# Mutations in an antibody Fv designed against glycerol-3-phosphate dehydrogenase

The target was glycerol-3-phosphate dehydrogenase from Enterobacterales.

Target sequence: MNQRNASMTVIGAGSYGTALAITLARNGHEVVLWGHDPEHIATLERDRCNAAFLPDVPFPDTLHLESDLATALAASRNILVVVPSHVFGECCARLNR

Starting Fv, numbered sequentially along each chain: VH: QVQLVQSGAEVKKPGSSVKVSCKASGYTFSSGTIHWVRQAPGQGLEWIGYIILSSGTTEYNQKFKDKATITADESTNTAYMELSSLRSEDTAVYYCARYWAPRHYWGQGTLVTVSS VL: DIQMTQSPSTLSASVGDRVTITCSASSSVDNVHWYQQKPGKAPKLLIYTTSTLQSGVPARFSGSGSGTEFTLTISSLQPDDFATYYCHQVLNLRWTFGQGTKVEVK

The predicted pose of the binder on its target:
């Protein structure tokens, strides 16, 4: 893996964040998709697709699912935030601990 | 396919130090974390600490903070753990591990034996 | 740090038995991973992210739970399943393991 295919972290596992993460992973990036709900992340991992929003779009092997924000942020230097602003503040408060 | 390959077994005297290596094969250390775990004979798994590969940031279990030093060399795809002031209770198998769901990798383990 | 407590510490069972191992966290964790370890070998991942079966692991293994209580189940114990099992949590990059559960022949 060269720097042109740098790792990326997508913050927000809603329909938009999931679609973005899939697109980036298909384009050759190692992508971590972070979602705040651990049970939702476990379901996505078991299914390897988002059955509710994108049922016919399987996750590429380069798409990594994560509920632990510290782990997700350690995964790459490139962070894309796709959550509503109030959820973003909550995420920052969790990091502050 | 990533593999983590560790350095060979070591026999050391009390008071000395040891540096265990953990080399990635088939993939470049460029992001994520490497963790170190030990297992003393007949005992469970014990977390030592980690290094974040992109920044060099380390964190340790409080028990090992004055015992272990974790480093990495991106140019050789190798992480290291140095143990200082060795004592007999430091005898254990030491593992490096990378967890990045859905992928996980454990090194094969390095036995460090501390005896007179 | 979050403590993980497994129950039981040792379990005697016969081939064909249903085996359940529990792991309790001292505070809420996101997900738990389960490992099998045999003497002289590195830990082998069985279940990750609480309920997802690792590739190549037999379907008789399953995992469930959330918050502070998690279980590993072996639906019908096989001779190859006599081993020690560990639960593992990773929240905030600070890892903790359960103390282990040894499953041994009755």
């Amino acid at each position: 893996m060269n720097q042109r295919n740098a790792s990326m972290t997508v913050i927000g596992a809603g329909s938009y964040g999931t679609a973005l993460a899939i697109t980036l992973a298909r384009n050759g990036h190692e992508v971590v998709l972070w979602g705040h709900d651990p049970e939702h992340i476990a379901t996505l991992e078991r299914d390897r697709c988002n059955a509710a929003f994108l049922p016919d779009v399987p996750f590429p092997d380069t798409l990594h699912l994560e509920s632990d924000l510290a782990t997700a942020l350690a995964a790459s230097r490139n962070i894309l935030v796709v959550v509503p602003s109030h959820v973003f503040g909550e995420c920052c408060a969790r990091l502050n601990r | 396919q990533v593999q983590l390959v560790q350095s060979g077994a070591e026999v050391k005297k009390p008071g000395s130090s040891v540096k265990v290596s953990c080399k990635a094969s088939g993939y470049t250390f460029s992001s994520g974390t490497i963790h170190w775990v030990r297992q003393a004979p007949g005992q469970g798994l014990e977390w030592i600490g980690y290094i974040i590969l992109s920044s060099g940031t380390t964190e340790y279990n409080q028990k090992f903070k004055d015992k272990a030093t974790i480093t990495a060399d991106e140019s050789t795809n190798t992480a290291y753990m140095e143990l200082s002031s060795l004592r007999s209770e430091d005898t254990a198998v030491y593992y490096c591990a990378r967890y990045w769901a859905p992928r996980h990798y454990w090194g094969q383990g390095t036995l460090v034996t501390v005896s007179s | 740090d979050i403590q993980m407590t497994q129950s039981p510490s040792t379990l005697s069972a016969s081939v064909g038995d249903r085996v359940t191992i529990t792991c309790s966290a001292s505070s809420s964790v996101d997900n738990v991973h389960w490992y099998q370890q045999k003497p002289g070998k590195a830990p082998k991942l069985l279940i990750y992210t609480t309920s997802t079966l690792q590739s190549g692991v037999p379907a008789r293994f399953s995992g469930s739970g959330s918050g502070t209580e998690f279980t590993l189940t072996i639906s019908s114990l096989q001779p190859d399943d006599f081993a020690t099992y560990y639960c593992h949590q990773v929240l905030n990059l600070r890892w903790t393991f359960g103390q282990g559960t040894k499953v041994e022949v009755k």

All structures and effects described here were computed from models of the binding interface, and none was measured.

## Heavy-chain Y27->T with light-chain T52->S and L93->Y

The model suggested that heavy-chain Y27->T with light-chain T52->S and L93->Y greatly loosened binding versus the starting design, which remained the running best. Light-chain T52 in CDR-L2 had rested against target E45, and L93 in CDR-L3 against helical target residues A70 and T71. Heavy-chain Y27 in CDR-H1 had no consistent contact. The variant could not be placed reliably on the target. Tyrosine may have been too bulky for the leucine site, but the three effects could not be separated.

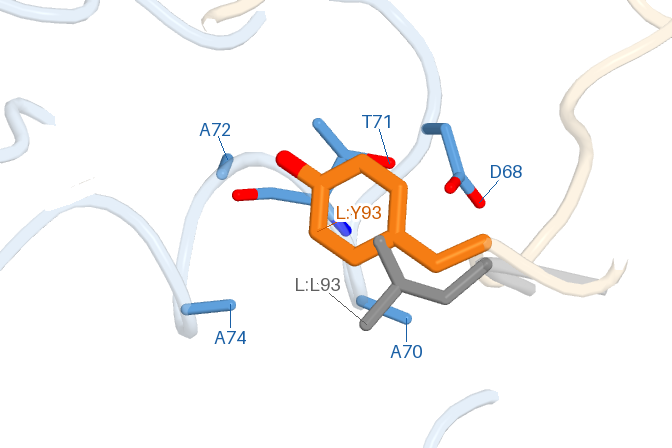
Light-chain L93->Y overlaid on the earlier pose near target A70, T71 and A74, with the old side chain gray, the new one orange and target residues blue. Dashes in these pictures mark polar contacts in a single prediction; the text goes by what most predictions agree on, which may be fewer bonds.

## Heavy-chain S31->D

Relative to the running best, heavy-chain S31->D was predicted to favor complex formation. The CDR-H1 serine had only grazed target S7 and A75. Aspartate formed a hydrogen bond with S7, and neighboring heavy-chain G32 gained a backbone-to-backbone hydrogen bond with target A75. The longer side chain, a good hydrogen-bond acceptor, probably helped seat the loop. This mutation was carried forward.

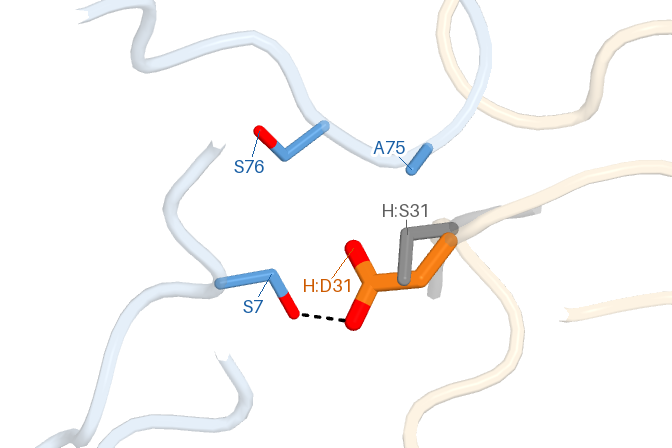
Heavy-chain S31->D beside target S7, A75 and S76.

## Light-chain T49->G and T52->A

The variant with light-chain T49->G and T52->A was predicted to be strongly affinity-lowering and was discarded. Both CDR-L2 threonines had lain against a target helix, T49 on A42 and E45 and T52 on E45. Glycine and alanine scarcely reached it, and light-chain N31 lost its hydrogen bond to the backbone of target P38. Shortening both side chains probably removed packing that supported the light chain on this helix.

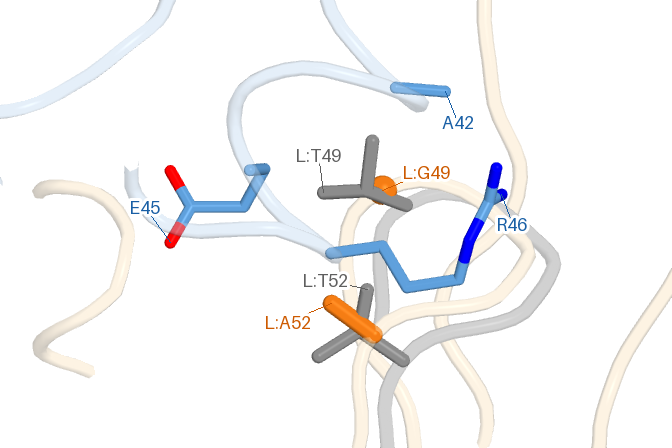
Light-chain T49->G and T52->A beside target A42, E45 and R46.

## Light-chain D30->L and N92->Y

For light-chain D30->L with N92->Y, predicted affinity declined sharply, and neither mutation was kept. D30 in CDR-L1 had contacted target P38 and hydrogen-bonded to S67, while N92 in CDR-L3 had made a backbone hydrogen bond with target D68. Leucine removed a negative charge close to D68, but also the ability to hydrogen-bond through the side chain. No dependable binding pose emerged, so the cause remained unresolved.

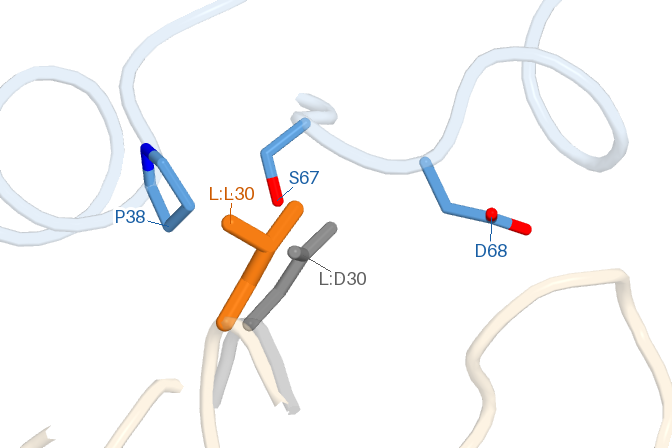
Light-chain D30->L overlaid on the earlier pose near target P38, S67 and D68.

## Heavy-chain P102->F and light-chain N92->K

Modeling indicated that heavy-chain P102->F with light-chain N92->K loosened binding, leaving the running best unchanged. Proline in CDR-H3 had packed against target E45 and H64, whereas phenylalanine lay on L65 and E66. Lysine preserved the backbone hydrogen bond with target D68 but formed no salt bridge. Heavy-chain A101 traded its backbone hydrogen bond with target H64 for packing, and light-chain N31 lost its bond to target P38. The larger side chains may have shifted the surrounding loops.

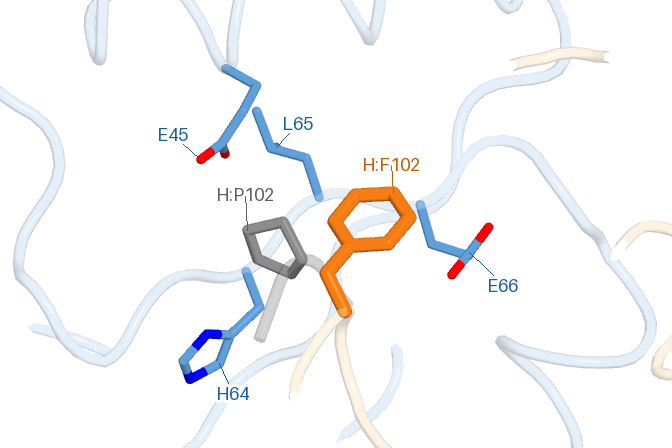
Heavy-chain P102->F beside target E45, H64, L65 and E66.

## Light-chain N31->T and L93->F

Compared with the running best, light-chain N31->T with L93->F appeared in the model to strongly disfavor complex formation, and the pair was dropped. N31 in CDR-L1 had hydrogen-bonded to the target P38 backbone, and L93 had covered target A70 and T71. The variant's position on the target was uncertain. Threonine may have been too short to make the bond, or the rigid ring may have fitted the helix poorly.

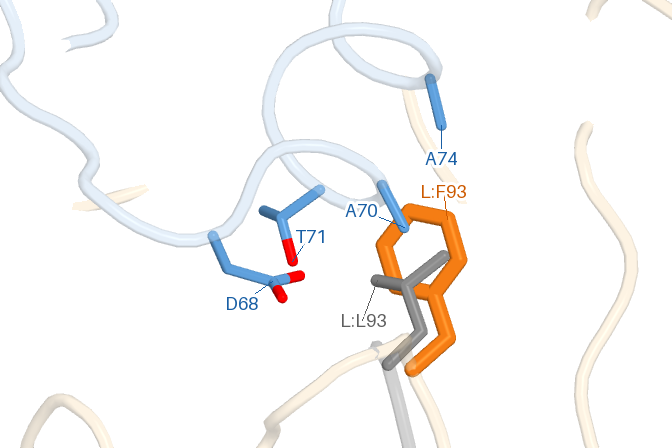
Light-chain L93->F beside target D68, A70, T71 and A74.

## Light-chain D30->A and L93->Y

Light-chain D30->A with L93->Y was computed to lower affinity substantially and was not retained. Alanine could not reproduce the aspartate's hydrogen bond to target S67, and tyrosine again replaced the leucine on target A70 and T71. No reliable pose was obtained. The same had happened with each aromatic residue at light-chain 93, suggesting limited room, although other mutations were always present.

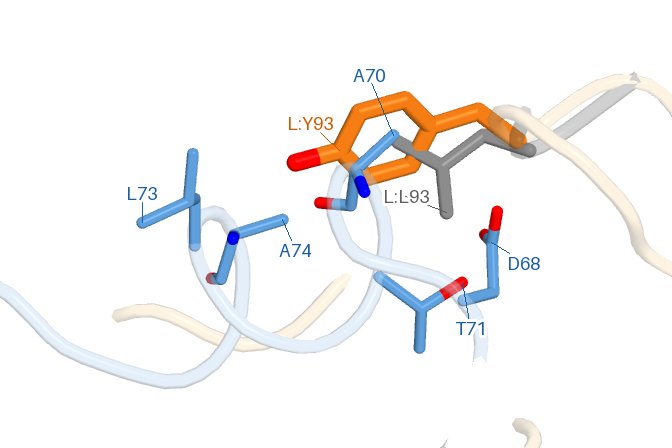
Light-chain L93->Y overlaid on the earlier pose near target A70, T71, L73 and A74.

## Heavy-chain W100->F and light-chain T49->Y

With heavy-chain W100->F and light-chain T49->Y, modeled affinity fell, and the running best stood. Tryptophan in CDR-H3 had covered target E30, V32 and H64. Phenylalanine kept the latter two and touched A75 instead of E30. The light-chain tyrosine stayed on target E45, exchanged A42 for I41 and hydrogen-bonded to the L65 backbone. However, light-chain D30 and N31 lost their hydrogen bonds to target S67 and P38, respectively. The new contacts may have come at the cost of displacing CDR-L1.

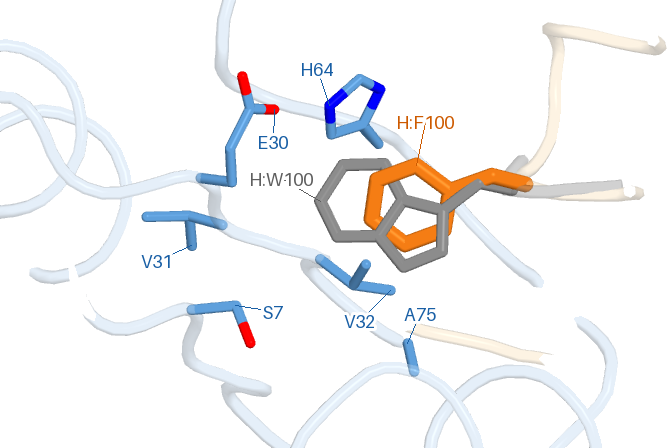
Heavy-chain W100->F beside target E30, V32, H64 and A75.

## Light-chain L91->V

The modeled complex suggested that light-chain L91->V left binding essentially unchanged, and it was not adopted. In the compared models, both leucine and valine at this CDR-L3 position only brushed target D68, so little packing was probably at stake. Light-chain D30 gained a hydrogen bond to the D68 backbone without evident benefit.

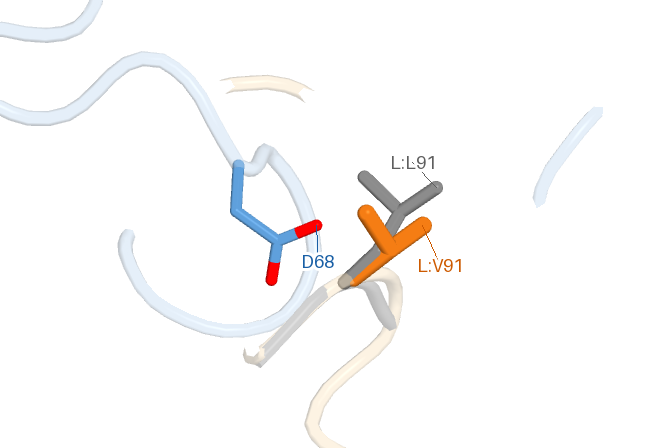
Light-chain L91->V beside target D68.

## Heavy-chain S54->D

Heavy-chain S54->D seemed, in the prediction, to leave complex formation about as favorable as in the running best, so serine was retained. This CDR-H2 residue had packed against target R77 and made a backbone hydrogen bond with it. Aspartate kept the packing but replaced that bond with a salt bridge. The lost bond and the cost of desolvating the charges may have offset the attraction.

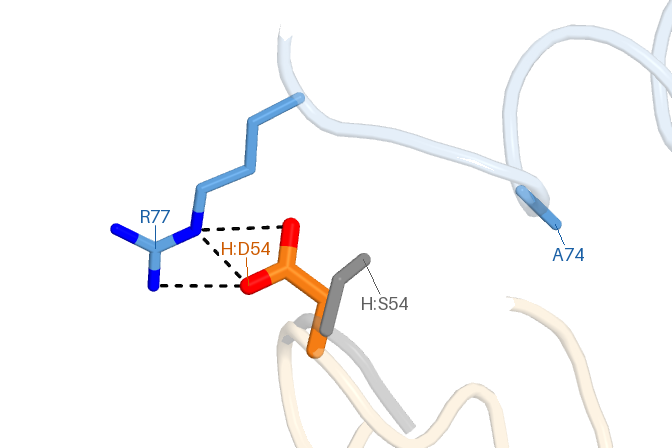
Heavy-chain S54->D beside target A74 and R77.

## Heavy-chain Y99->Q and light-chain V90->H

The variant with heavy-chain Y99->Q and light-chain V90->H was predicted to be affinity-enhancing and became the running best. Glutamine in CDR-H3 kept the tyrosine's packing on target T71 but lost its hydrogen bond to E66. Histidine in CDR-L3, like valine, made only marginal contact with target D68 and T71. Heavy-chain A101 gained packing on target V32, while the backbone hydrogen bonds from heavy-chain G32 to target A75 and from A101 to target H64 disappeared. These contacts did not explain the gain, and neither mutation was tested alone.

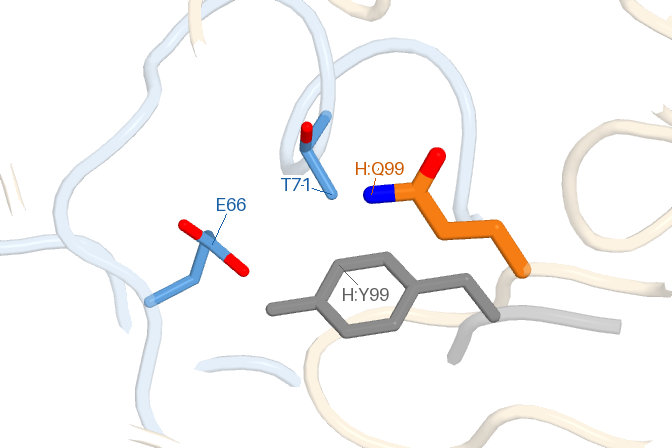
Heavy-chain Y99->Q beside target E66 and T71.

## Heavy-chain D31->Y and L53->T with light-chain Y48->P

For heavy-chain D31->Y and L53->T with light-chain Y48->P, computed affinity declined, and all three were set aside. The new tyrosine spread over target A6, S7, S76 and R77 but lacked the aspartate's hydrogen bond to S7. In CDR-H2, threonine lost the leucine's faint contact with target R77. Light-chain framework residue Y48 had both packed against and hydrogen-bonded to target E45, and proline did neither. New hydrogen bonds, from heavy-chain S30 to target R77 and light-chain N31 to target S67, apparently did not compensate.

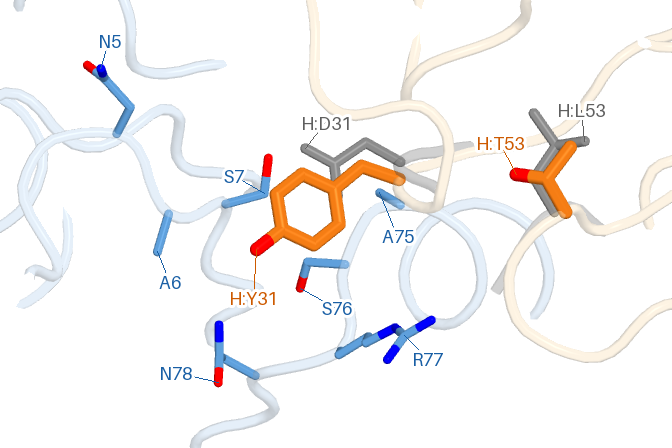
Heavy-chain D31->Y and L53->T beside target A6, S7, S76 and R77.

## Heavy-chain D31->G

The model indicated that heavy-chain D31->G loosened binding versus the running best, so aspartate stayed. Glycine lost the hydrogen bond to target S7 and only skimmed A74 and A75. Light-chain N31 also lost its bond to target P38. Together with the serine-to-aspartate step, this single mutation supported a role for a side chain able to hydrogen-bond to S7.

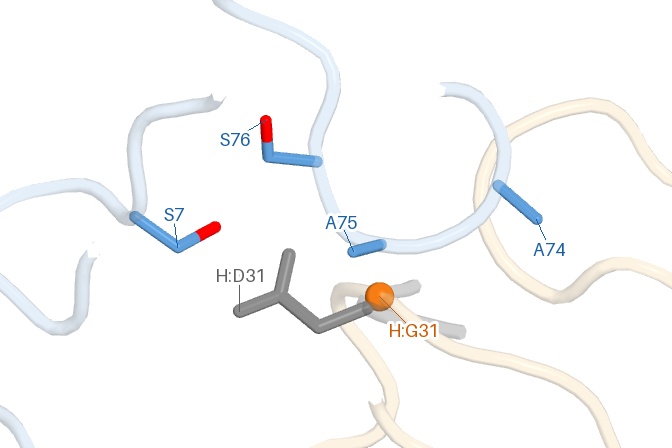
Heavy-chain D31->G beside target S7, A74, A75 and S76.

## Heavy-chain W100->N and P102->L

Relative to the running best, heavy-chain W100->N with P102->L was predicted to strongly disfavor complex formation and was rejected. Tryptophan had spanned target E30, V32, H64 and A75 and hydrogen-bonded to the A75 backbone, whereas asparagine held no lasting contact. Leucine packed against target H64, which proline had only grazed in the running best. Light-chain N31 and T52 lost hydrogen bonds to the backbones of target P38 and R46, respectively. Removing the large ring from the target's strands was the likeliest cause, though it was not isolated.

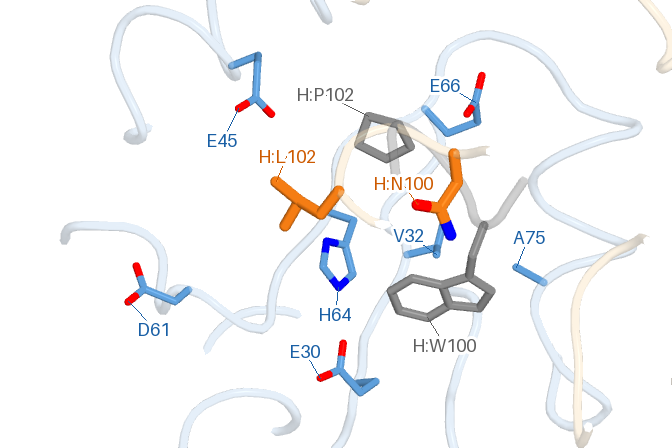
Heavy-chain W100->N and P102->L beside target E30, V32, H64 and A75.

## Heavy-chain S54->F, W100->Y and P102->T

The combination of heavy-chain S54->F, W100->Y and P102->T was predicted to enhance affinity and became the running best. Phenylalanine gave up the serine's backbone hydrogen bond with target R77 but packed across A74, S76 and R77. Tyrosine kept aromatic contact with target V32, H64 and A75, losing the E30 contact and the bond to A75. Threonine, like proline, lay only loosely against target L65 and E66. Heavy-chain G32 regained its backbone bond with target A75, while heavy-chain E74 lost a salt bridge with target R77. Broader packing at position 54 may have contributed, but no single mutation could be credited.

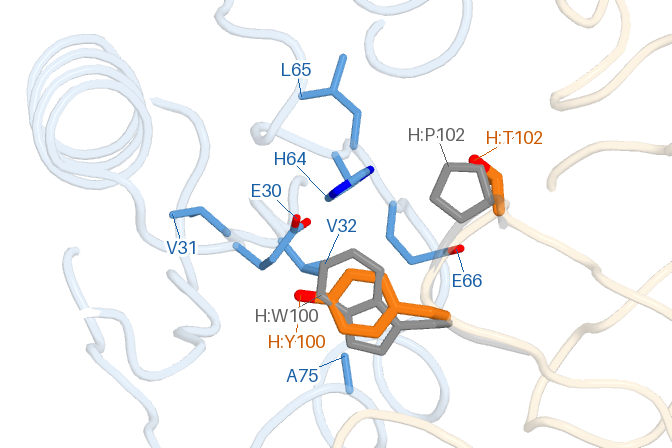
Heavy-chain W100->Y and P102->T beside target V32, H64, L65, E66 and A75.

## Resulting design and predicted preferences

The best design overall carried heavy-chain S31->D, S54->F, Y99->Q, W100->Y and P102->T, and light-chain V90->H. It was predicted to bind far better than the start, with a confidently modeled interface. In this model, heavy-chain Q99 hydrogen-bonded to target T71 and light-chain H90 to target E66, bonds not seen when those residues were introduced.

Final sequence: VH: QVQLVQSGAEVKKPGSSVKVSCKASGYTFSDGTIHWVRQAPGQGLEWIGYIILFSGTTEYNQKFKDKATITADESTNTAYMELSSLRSEDTAVYYCARQYATRHYWGQGTLVTVSS VL: DIQMTQSPSTLSASVGDRVTITCSASSSVDNVHWYQQKPGKAPKLLIYTTSTLQSGVPARFSGSGSGTEFTLTISSLQPDDFATYYCHQHLNLRWTFGQGTKVEVK

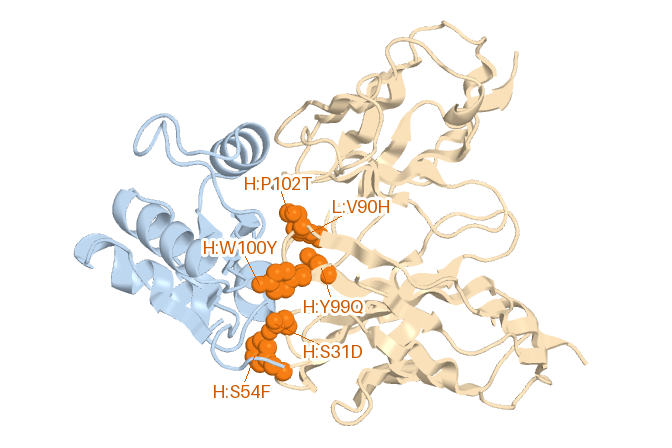
The whole final complex, with the target pale blue, the binder pale orange and side chains that differ from the start as orange spheres.

On the heavy chain, the predictions favored aspartate at 31 to hydrogen-bond with target S7, the only gain traced to a single mutation. They were also consistent with a large aromatic residue at 100 over target V32, H64 and A75, and with phenylalanine at 54 across target A74, S76 and R77, where a salt bridge brought no advantage. Heavy-chain G32 paired with the backbone of target A74 and A75, and heavy-chain R103, never varied, formed a salt bridge with target E30.

On the light chain, the predictions favored keeping Y48, T49 and T52 against the target helix bearing A42 and E45, polar D30 and N31 for hydrogen bonds to target S67 and P38, and leucine at 93 on target A70 and T71. Disfavored designs had smaller side chains in CDR-L2, an aromatic residue at light-chain 93, a nonpolar one at light-chain 30, a small polar one at heavy-chain 100, or no hydrogen bond from heavy-chain 31 to target S7 in place of the aspartate's. Most of these changes were tested only in combination, so their individual costs remained inferences.